# Fitting an antibody to a Domibacillus DUF2007 protein

A phenylalanine sits on a helix of our target, a DUF2007 domain-containing protein from Domibacillus, possibly shown here as a single domain. The binding site takes in that helix, a histidine-bearing loop and a tyrosine on a nearby strand. The binder is an antibody Fv. Every structure and binding verdict here comes from prediction, and none from measurement.

Target: MSFESIKMLLEFMQHHRSTEIIYTFKNNNHPVAIVSLKNIGIIQIIFSQLPHEISYYHDADEAASVIDKLIN

Starting antibody: VH: EVQLVESGGNLVQPGGSLRLSCEVSGFTIDDYPFSWVRQAPGQGLEWLSIIVVEDFTYYAESVKDRFTISRPDSKNTLYLQMNSLRAEDTGTYFCARLGPGYILSMDVWGQGTTVTVSS VL: DIQMTQSPSSLSASVGDRVTITCQASQDIDDDVNWYQQKPGKAPKLLIYGASSLYTGVSSKFSGSGSGTHFTLTISSLQPEDIATYYCQQYYSATPSFGGGTKVEIK

The predicted pose of the binder on its target:
Amino acid sequence: MSFESIKMLLEFMQHHRSTEIIYTFKNNNHPVAIVSLKNIGIIQIIFSQLPHEISYYHDADEAASVIDKLIN
Amino acid sequence: EVQLVESGGNLVQPGGSLRLSCEVSGFTIDDYPFSWVRQAPGQGLEWLSIIVVEDFTYYAESVKDRFTISRPDSKNTLYLQMNSLRAEDTGTYFCARLGPGYILSMDVWGQGTTVTVSS
Amino acid sequence: DIQMTQSPSSLSASVGDRVTITCQASQDIDDDVNWYQQKPGKAPKLLIYGASSLYTGVSSKFSGSGSGTHFTLTISSLQPEDIATYYCQQYYSATPSFGGGTKVEIK
């Protein structure tokens, strides 16, 4: 999945303001990050590697950059 | 030269199946969401489905569980698989590219392909 | 589901007239509205996105306004090439929906 596709997906999630939308990013068919919205417009990333750290982003570009490094 | 070309429209009987194709050229298909939209003869536009990424899709209630949008890897083509077709599915089917980013504006449209569901 | 109610369903106006088409949403949708033009026998074309932003290459005779539940598309000076059906479309939800359309004709 390209950086542009990751960014597009995150922007779609942010705009539609759905806290029900959850997407799991994978590398070699293994989950590496779970992405959802914490609040309207705030991207939450839960990393699959222990201890399952959680990061928050307002900026889809920044969040997409983090995910891009995990899956590419 | 951004272009979308639909194909696969045909006459089918009620209960039948049909697969529509939308061939994409002039841009990177994986970087955009796509929708199917239909128009019954003399009627308005009806949104049917969106694919954001390969496994992230939504459907209108009228076609949920009967239609499937897909975009296989390594192809410049997206598909609409239509099952359990009904007379009310008759119409012209358009594929459309959405952009930019989060805005679901259909900025590029195909010319459409016609589906007729009749005994 | 978010319903978009478009009015009028059809209108007839003279060349040079200012034409206004309205669209009302069943709930507050911020400014998440697109407007499309569809000429007979053709695919729709995007005119306006985000309620008021002119799409690239579209004539500035078209303008959009509104937020919340009430939206308008204005054609500043109607010409024969503007004979078409116009559609609003919401994208506030992940399941967009269109208005019923407004057919514009010349007297």

The prefixes H: and L: mark the heavy and light chains, each numbered sequentially, and unprefixed residues belong to the target. Each round mutates the parent sequence, the best design so far, and is compared with it. Mutations carry forward only when they improve on the parent.

## The helix and its neighboring loop

Q: Round 1 tries H:Y102F + L:A94F. H:Y102 rests against E11, while L:A94 touches F12 and H16 and forms a backbone hydrogen bond with H16. Is the pair likely to make the binder stickier?

A: No, likely less sticky. The complex cannot be modelled reliably. A phenyl ring may crowd the alanine's spot, but neither mutation is tested alone.

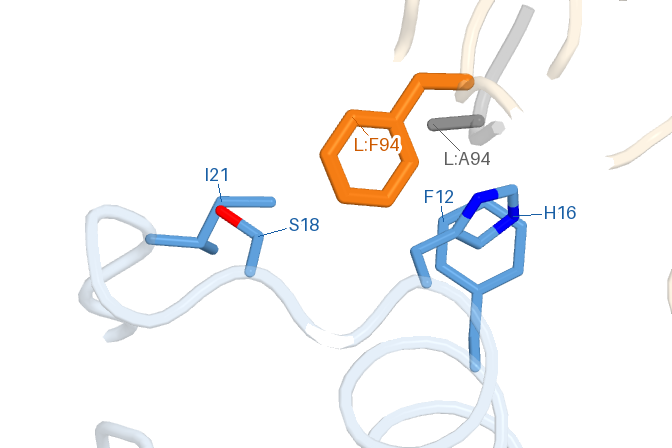
L:A94F near F12, H16, S18 and I21, with the old side chain gray, the new one orange and target residues blue. In every panel, a dashed line is a polar contact in that particular model; the text counts only contacts that most of the models share.

Q: Round 2 tries H:V52A + H:G101S + H:Y102V. H:V52 lies against L9 and F12, H:G101 has no stable contact, and H:Y102 meets E11. Does this strengthen the predicted hold?

A: No, predicted binding weakens, and the binder's placement is uncertain. Trimming the valine could leave a hydrophobic gap, though the other mutations may contribute.

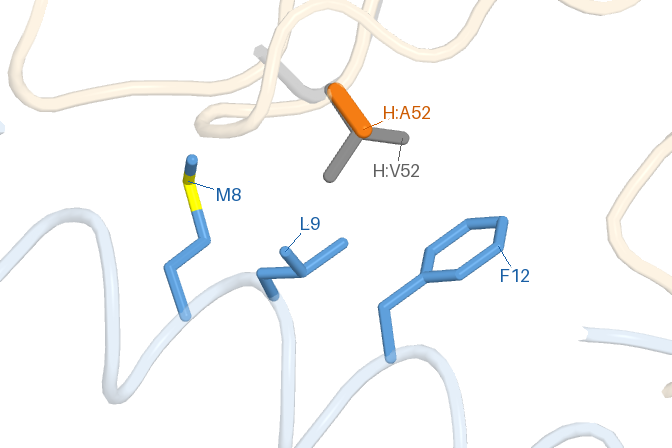
H:V52A near M8, L9 and F12, with the variant laid onto the earlier design's pose.

Q: Round 3 tries H:Y58H + L:Y92W. H:Y58 touches F12, and L:Y92 forms a backbone hydrogen bond with H16. Is binding predicted to be compromised?

A: No, it looks intact, and the parent stays. The histidine leaves F12, while the tryptophan keeps the backbone bond and reaches S18. H:I103 gains M8, but L:D30 loses its salt bridge to R17, so gains and losses may cancel.

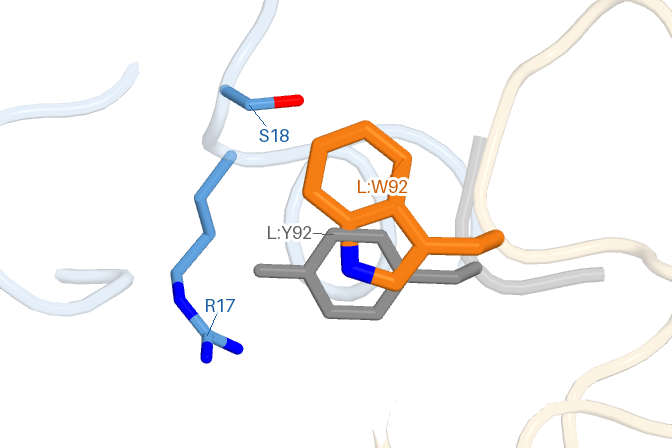
L:Y92W beside R17 and S18.

Q: Round 4 tries H:D31H, replacing an aspartate that sits against E4. How does its predicted affinity compare with the parent's?

A: It outperforms the parent and is carried forward. The histidine still touches E4, so the likely benefit is electrostatic: two negative charges no longer sit side by side.

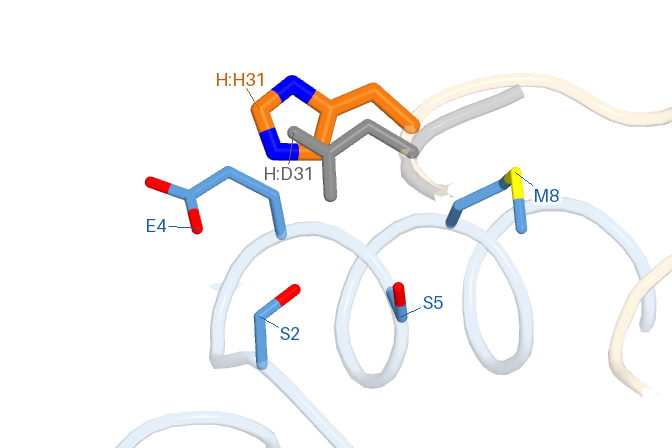
H:D31H among S2, E4, S5 and M8.

Q: Round 5 tries H:Y102G. In the current parent, this tyrosine has no lasting contact with the target. Is the binder likely to become stickier?

A: Yes, likely stickier, and the glycine stays. It only grazes H15, so contacts do not explain the gain. Shedding the side chain may let CDR-H3 settle more comfortably.

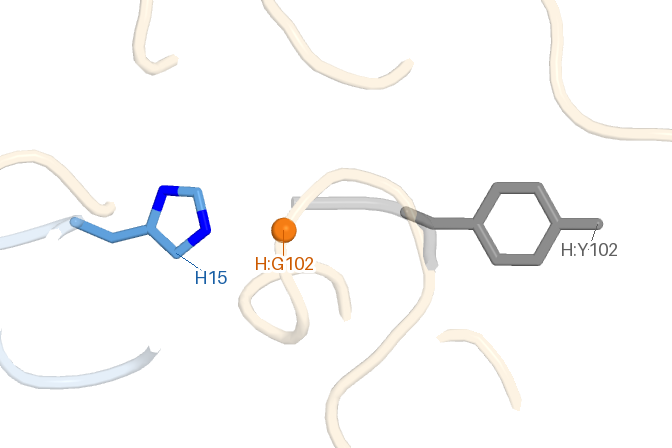
H:Y102G near H15, with the old binder laid onto the new pose.

Q: Round 6 tries H:G101P + L:D30E. H:G101 makes no stable contact, and L:D30 now only brushes R17. Does the modelled hold strengthen?

A: Yes, predicted binding strengthens, and both mutations join the parent. The longer glutamate forms a salt bridge with R17, while the proline stays off the target and may stiffen its loop. Either could be responsible. Around them, L:S93 takes over from L:Y92 in hydrogen bonding to H16, and H:L104 leaves F12 and H16.

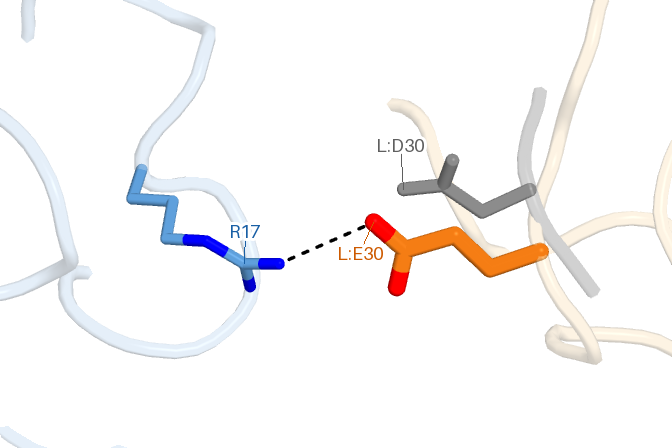
L:D30E beside R17.

Q: Round 7 tries H:D30Y + H:P33L + L:Y91K. H:D30 forms a backbone hydrogen bond with S5, and H:P33 touches M8. L:Y91 leans on H15 and has backbone bonds with H15 and H16. Is binding predicted to be compromised?

A: Yes, so the parent stands. The S5 bond survives and the leucine adds F12, but the lysine keeps only the H15 bond. H:I50 also loses F12, and H:I103 loses M8 and E11. Giving up a ring against H15 is one plausible cost.

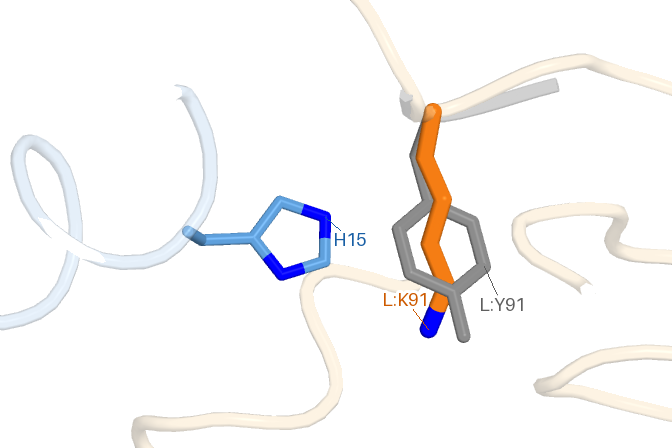
L:Y91K beside H15.

## The strand and the helix face

Q: Round 8 tries H:D55I. The aspartate lies against Y23 and hydrogen bonds to it. How does predicted affinity compare with the parent's?

A: It falls far short. Isoleucine still touches Y23, but its side chain cannot hydrogen bond. The binder also loses H:D30's bond to S5 and its contacts with M1 and E4, despite new contacts elsewhere. The aspartate probably anchors this end of the interface.

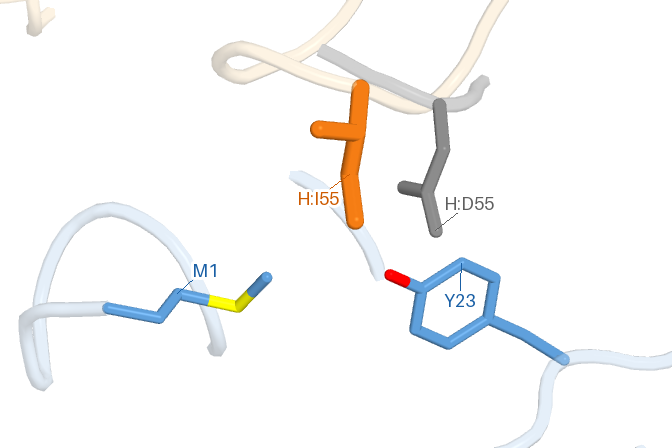
H:D55I near M1 and Y23.

Q: Round 9 tries H:L104N, where the leucine rests on H15. Is the binder likely to become stickier?

A: No, likely unchanged, so the leucine remains. Asparagine keeps H15 and adds a hydrogen bond to H16. That bond may only repay the cost of pulling polar groups away from water.

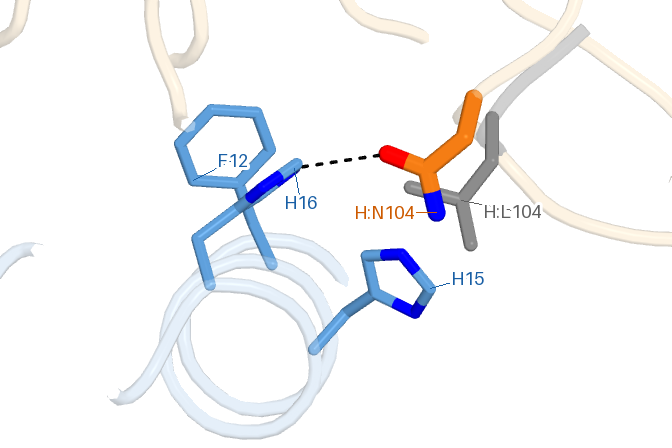
H:L104N near F12, H15 and H16.

Q: Round 10 tries H:V53L + H:L98N. H:V53 touches M1, L9 and Y23, while H:L98 has no stable target contact. Does this strengthen the predicted hold?

A: No, predicted binding gets much weaker. H:L53 keeps the same partners and H:N98 stays off the target. Further away, contacts shift toward F12 and R17 as H:L104 and L:D32 lose H15 and L:Y91 loses H16. A polar residue at the base of CDR-H3 may disturb that loop's support.

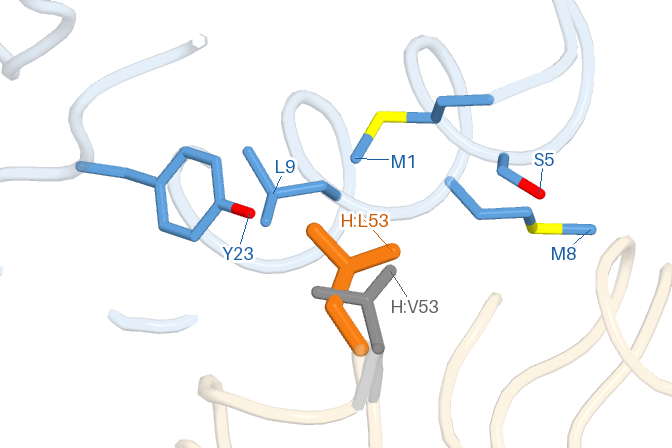
H:V53L among M1, S5, M8, L9 and Y23.

Q: Round 11 tries H:Y58H alone, with the tyrosine again against F12. Is binding predicted to be compromised?

A: No, it looks intact, and the parent stays. The histidine makes no lasting contact, which suggests that this particular touch on F12 contributes little.

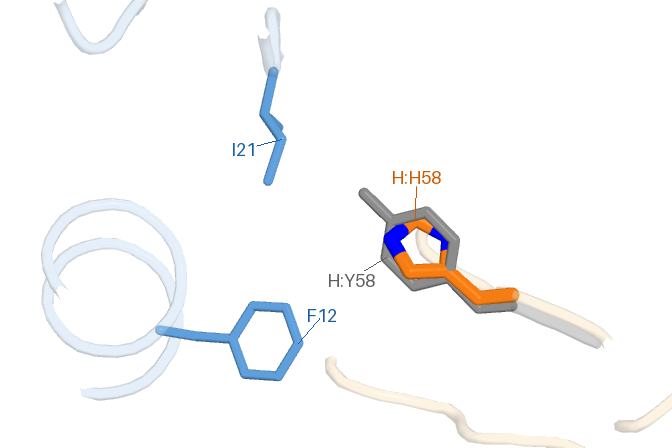
H:Y58H near F12 and I21.

Q: Round 12 tries L:Y92F, where the tyrosine skims H15, H16 and S18. How does predicted affinity compare with the parent's?

A: It matches closely and is not adopted. Phenylalanine still skims H16 and S18, so the hydroxyl seems dispensable.

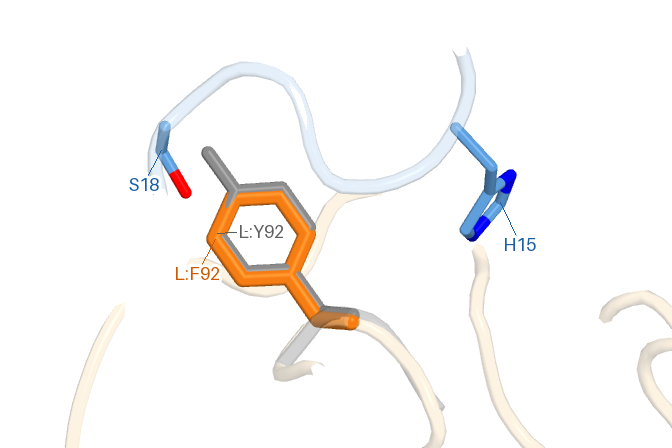
L:Y92F near H15 and S18.

Q: Round 13 tries H:V53L + H:F56L + H:L104T. H:V53 touches M1, L9 and Y23, H:F56 spans L9, F12, I21 and Y23, and H:L104 meets H15. Is the binder likely to become stickier?

A: Yes, likely stickier, and all three are carried forward. H:L53 and H:T104 keep their partners, while H:L56 retains only I21. H:H31 gains a hydrogen bond to S2, H:P33 reaches F12 and H:Y58 meets T19, as H:V52 leaves L9 and H:I103 leaves E11 and F12. The binder may be reseating itself, with no single mutation clearly responsible. Since H:V53L is tolerated here, suspicion for round 10 shifts toward H:L98N.

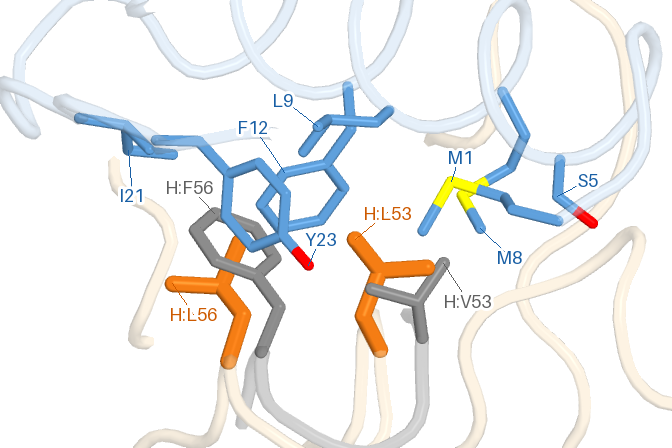
H:V53L + H:F56L among M1, S5, M8, L9, F12, I21 and Y23.

## Around the loop from H16 to I21

Q: Round 14 tries H:Y58R, where the tyrosine now rests on T19. Does the modelled hold strengthen?

A: No, predicted binding weakens. Arginine only brushes T19, E20 and I21, forming no salt bridge with E20, though H:I103 regains F12. Histidine was tolerated in earlier parents, so a compact ring may suit this spot better than a long, charged chain.

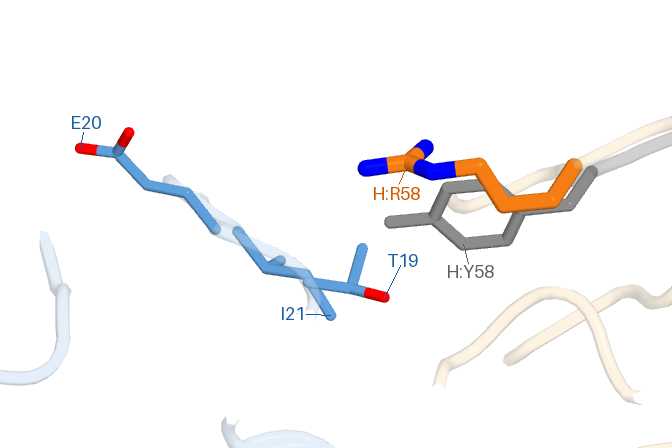
H:Y58R near T19, E20 and I21.

Q: Round 15 tries H:Y32N + H:L98N + L:Y92T. H:Y32 grazes M8, and H:L98 grazes F12. L:Y92 lies against S18 and forms backbone hydrogen bonds with R17 and S18. Is binding predicted to be compromised?

A: Yes, severely. H:N32 touches M8, H:N98 has no lasting contact, and L:T92 meets R17 without the backbone bonds. The S2 bond and H:P33's contact with F12 also go. The missing bonds may matter, and H:L98N is again a suspect.

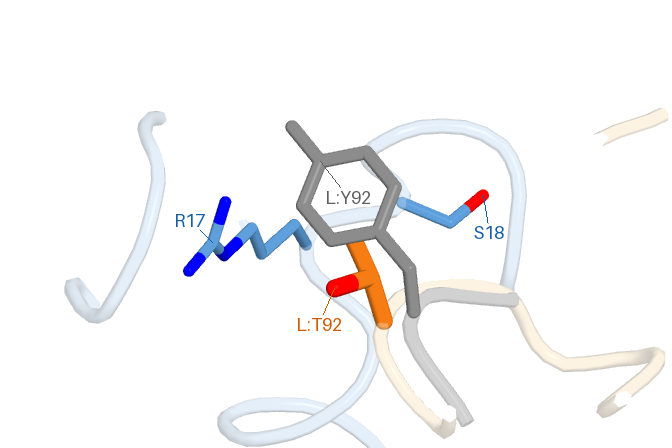
L:Y92T beside R17 and S18.

Q: Round 16 tries H:I50Y + H:V52I + H:D55M. H:I50 touches F12, H:V52 touches M8 and F12, and H:D55 rests on and hydrogen bonds to Y23. How does predicted affinity compare with the parent's?

A: It falls far short, and no dependable arrangement emerges. Removing the aspartate echoes round 8, while added bulk may crowd F12.

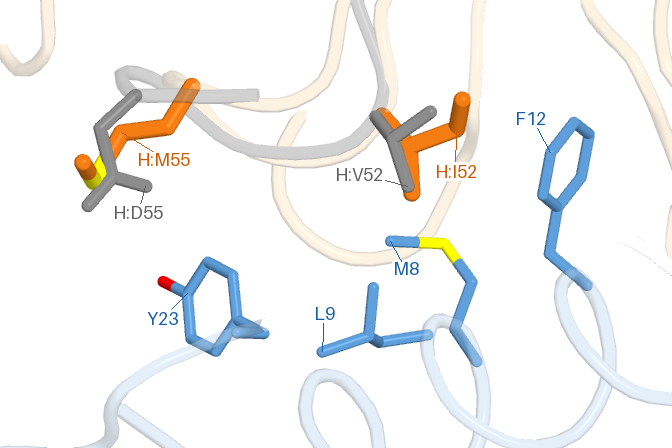
H:V52I + H:D55M near M8, L9, F12 and Y23.

Q: Round 17 tries H:Y32T + H:L56I + H:I103V. H:Y32 grazes M8, H:L56 touches I21, and H:I103 touches M8. Is the binder likely to become stickier?

A: No, likely much less sticky. H:I56 keeps I21, and H:V103 adds F12 and a backbone bond to H16. However, H:T32 leaves the target, H:H31 loses S2 and E4, and H:P33 loses F12. Similar losses in round 15 suggest that H:Y32 helps position CDR-H1, though it is never mutated alone.

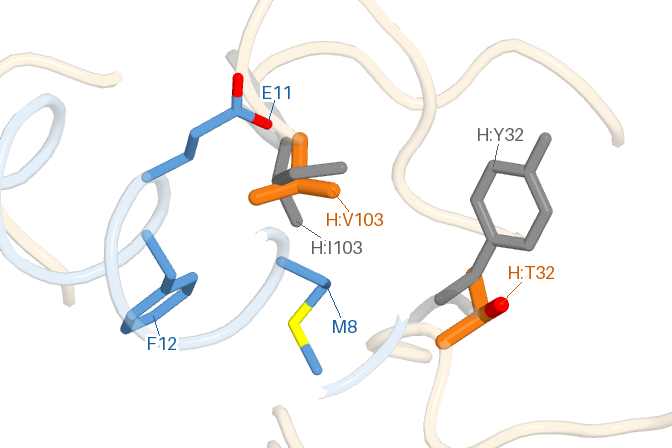
H:I103V + H:Y32T near M8, E11 and F12.

Q: Round 18 tries H:F34L + L:T95Y, neither original residue having a stable target contact. Does the predicted hold strengthen?

A: No, it stays roughly where it was, as does the parent. The leucine remains off the target, the new tyrosine brushes T19, and H:Y58 trades T19 for F12. These shifts seem to add little.

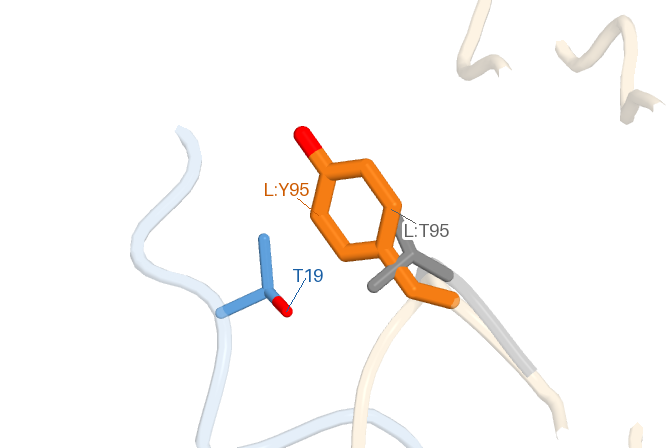
L:T95Y near T19.

## What the target wants

The best design is the one from round 13, carrying H:D31H + H:V53L + H:F56L + H:G101P + H:Y102G + H:L104T + L:D30E. It is predicted to bind far better than the start, with a confidently modelled interface.

Final antibody: VH: EVQLVESGGNLVQPGGSLRLSCEVSGFTIDHYPFSWVRQAPGQGLEWLSIIVLEDLTYYAESVKDRFTISRPDSKNTLYLQMNSLRAEDTGTYFCARLGPPGITSMDVWGQGTTVTVSS VL: DIQMTQSPSSLSASVGDRVTITCQASQDIEDDVNWYQQKPGKAPKLLIYGASSLYTGVSSKFSGSGSGTHFTLTISSLQPEDIATYYCQQYYSATPSFGGGTKVEIK

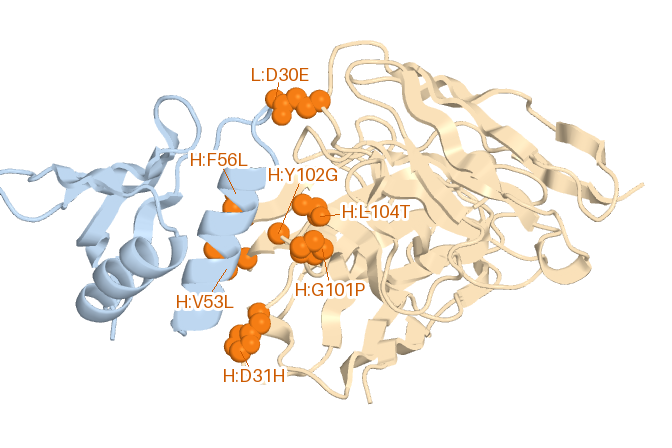
The final complex, with the target pale blue, the binder pale orange and side chains that differ from the start as orange spheres.

The predictions favor modestly sized nonpolar side chains against the helix. H:P33, H:I50, H:V52 and L:A94 surround F12, H:I103 meets M8, H:L53 covers M1, L9 and Y23, and H:L56 touches I21.

Around this core, they favor well-matched polar partners: H:D55 hydrogen bonding to Y23, histidine at H:31 beside S2 and E4, and possibly glutamate at L:30 for R17. Backbone bonds tie H:D30 to S5 and L:Y92 through L:A94 to the R17–T19 stretch. Glycine is preferred to tyrosine at H:102, while H:104 accepts leucine, asparagine or threonine against H15, and L:92 tolerates different aromatic rings.

They disfavor an acid at H:31, a nonpolar replacement at H:55 and arginine at H:58. With less certainty, because these mutations come in groups, they also discourage extra bulk at H:50, H:52 and L:94, small polar residues at H:32 and asparagine at H:98.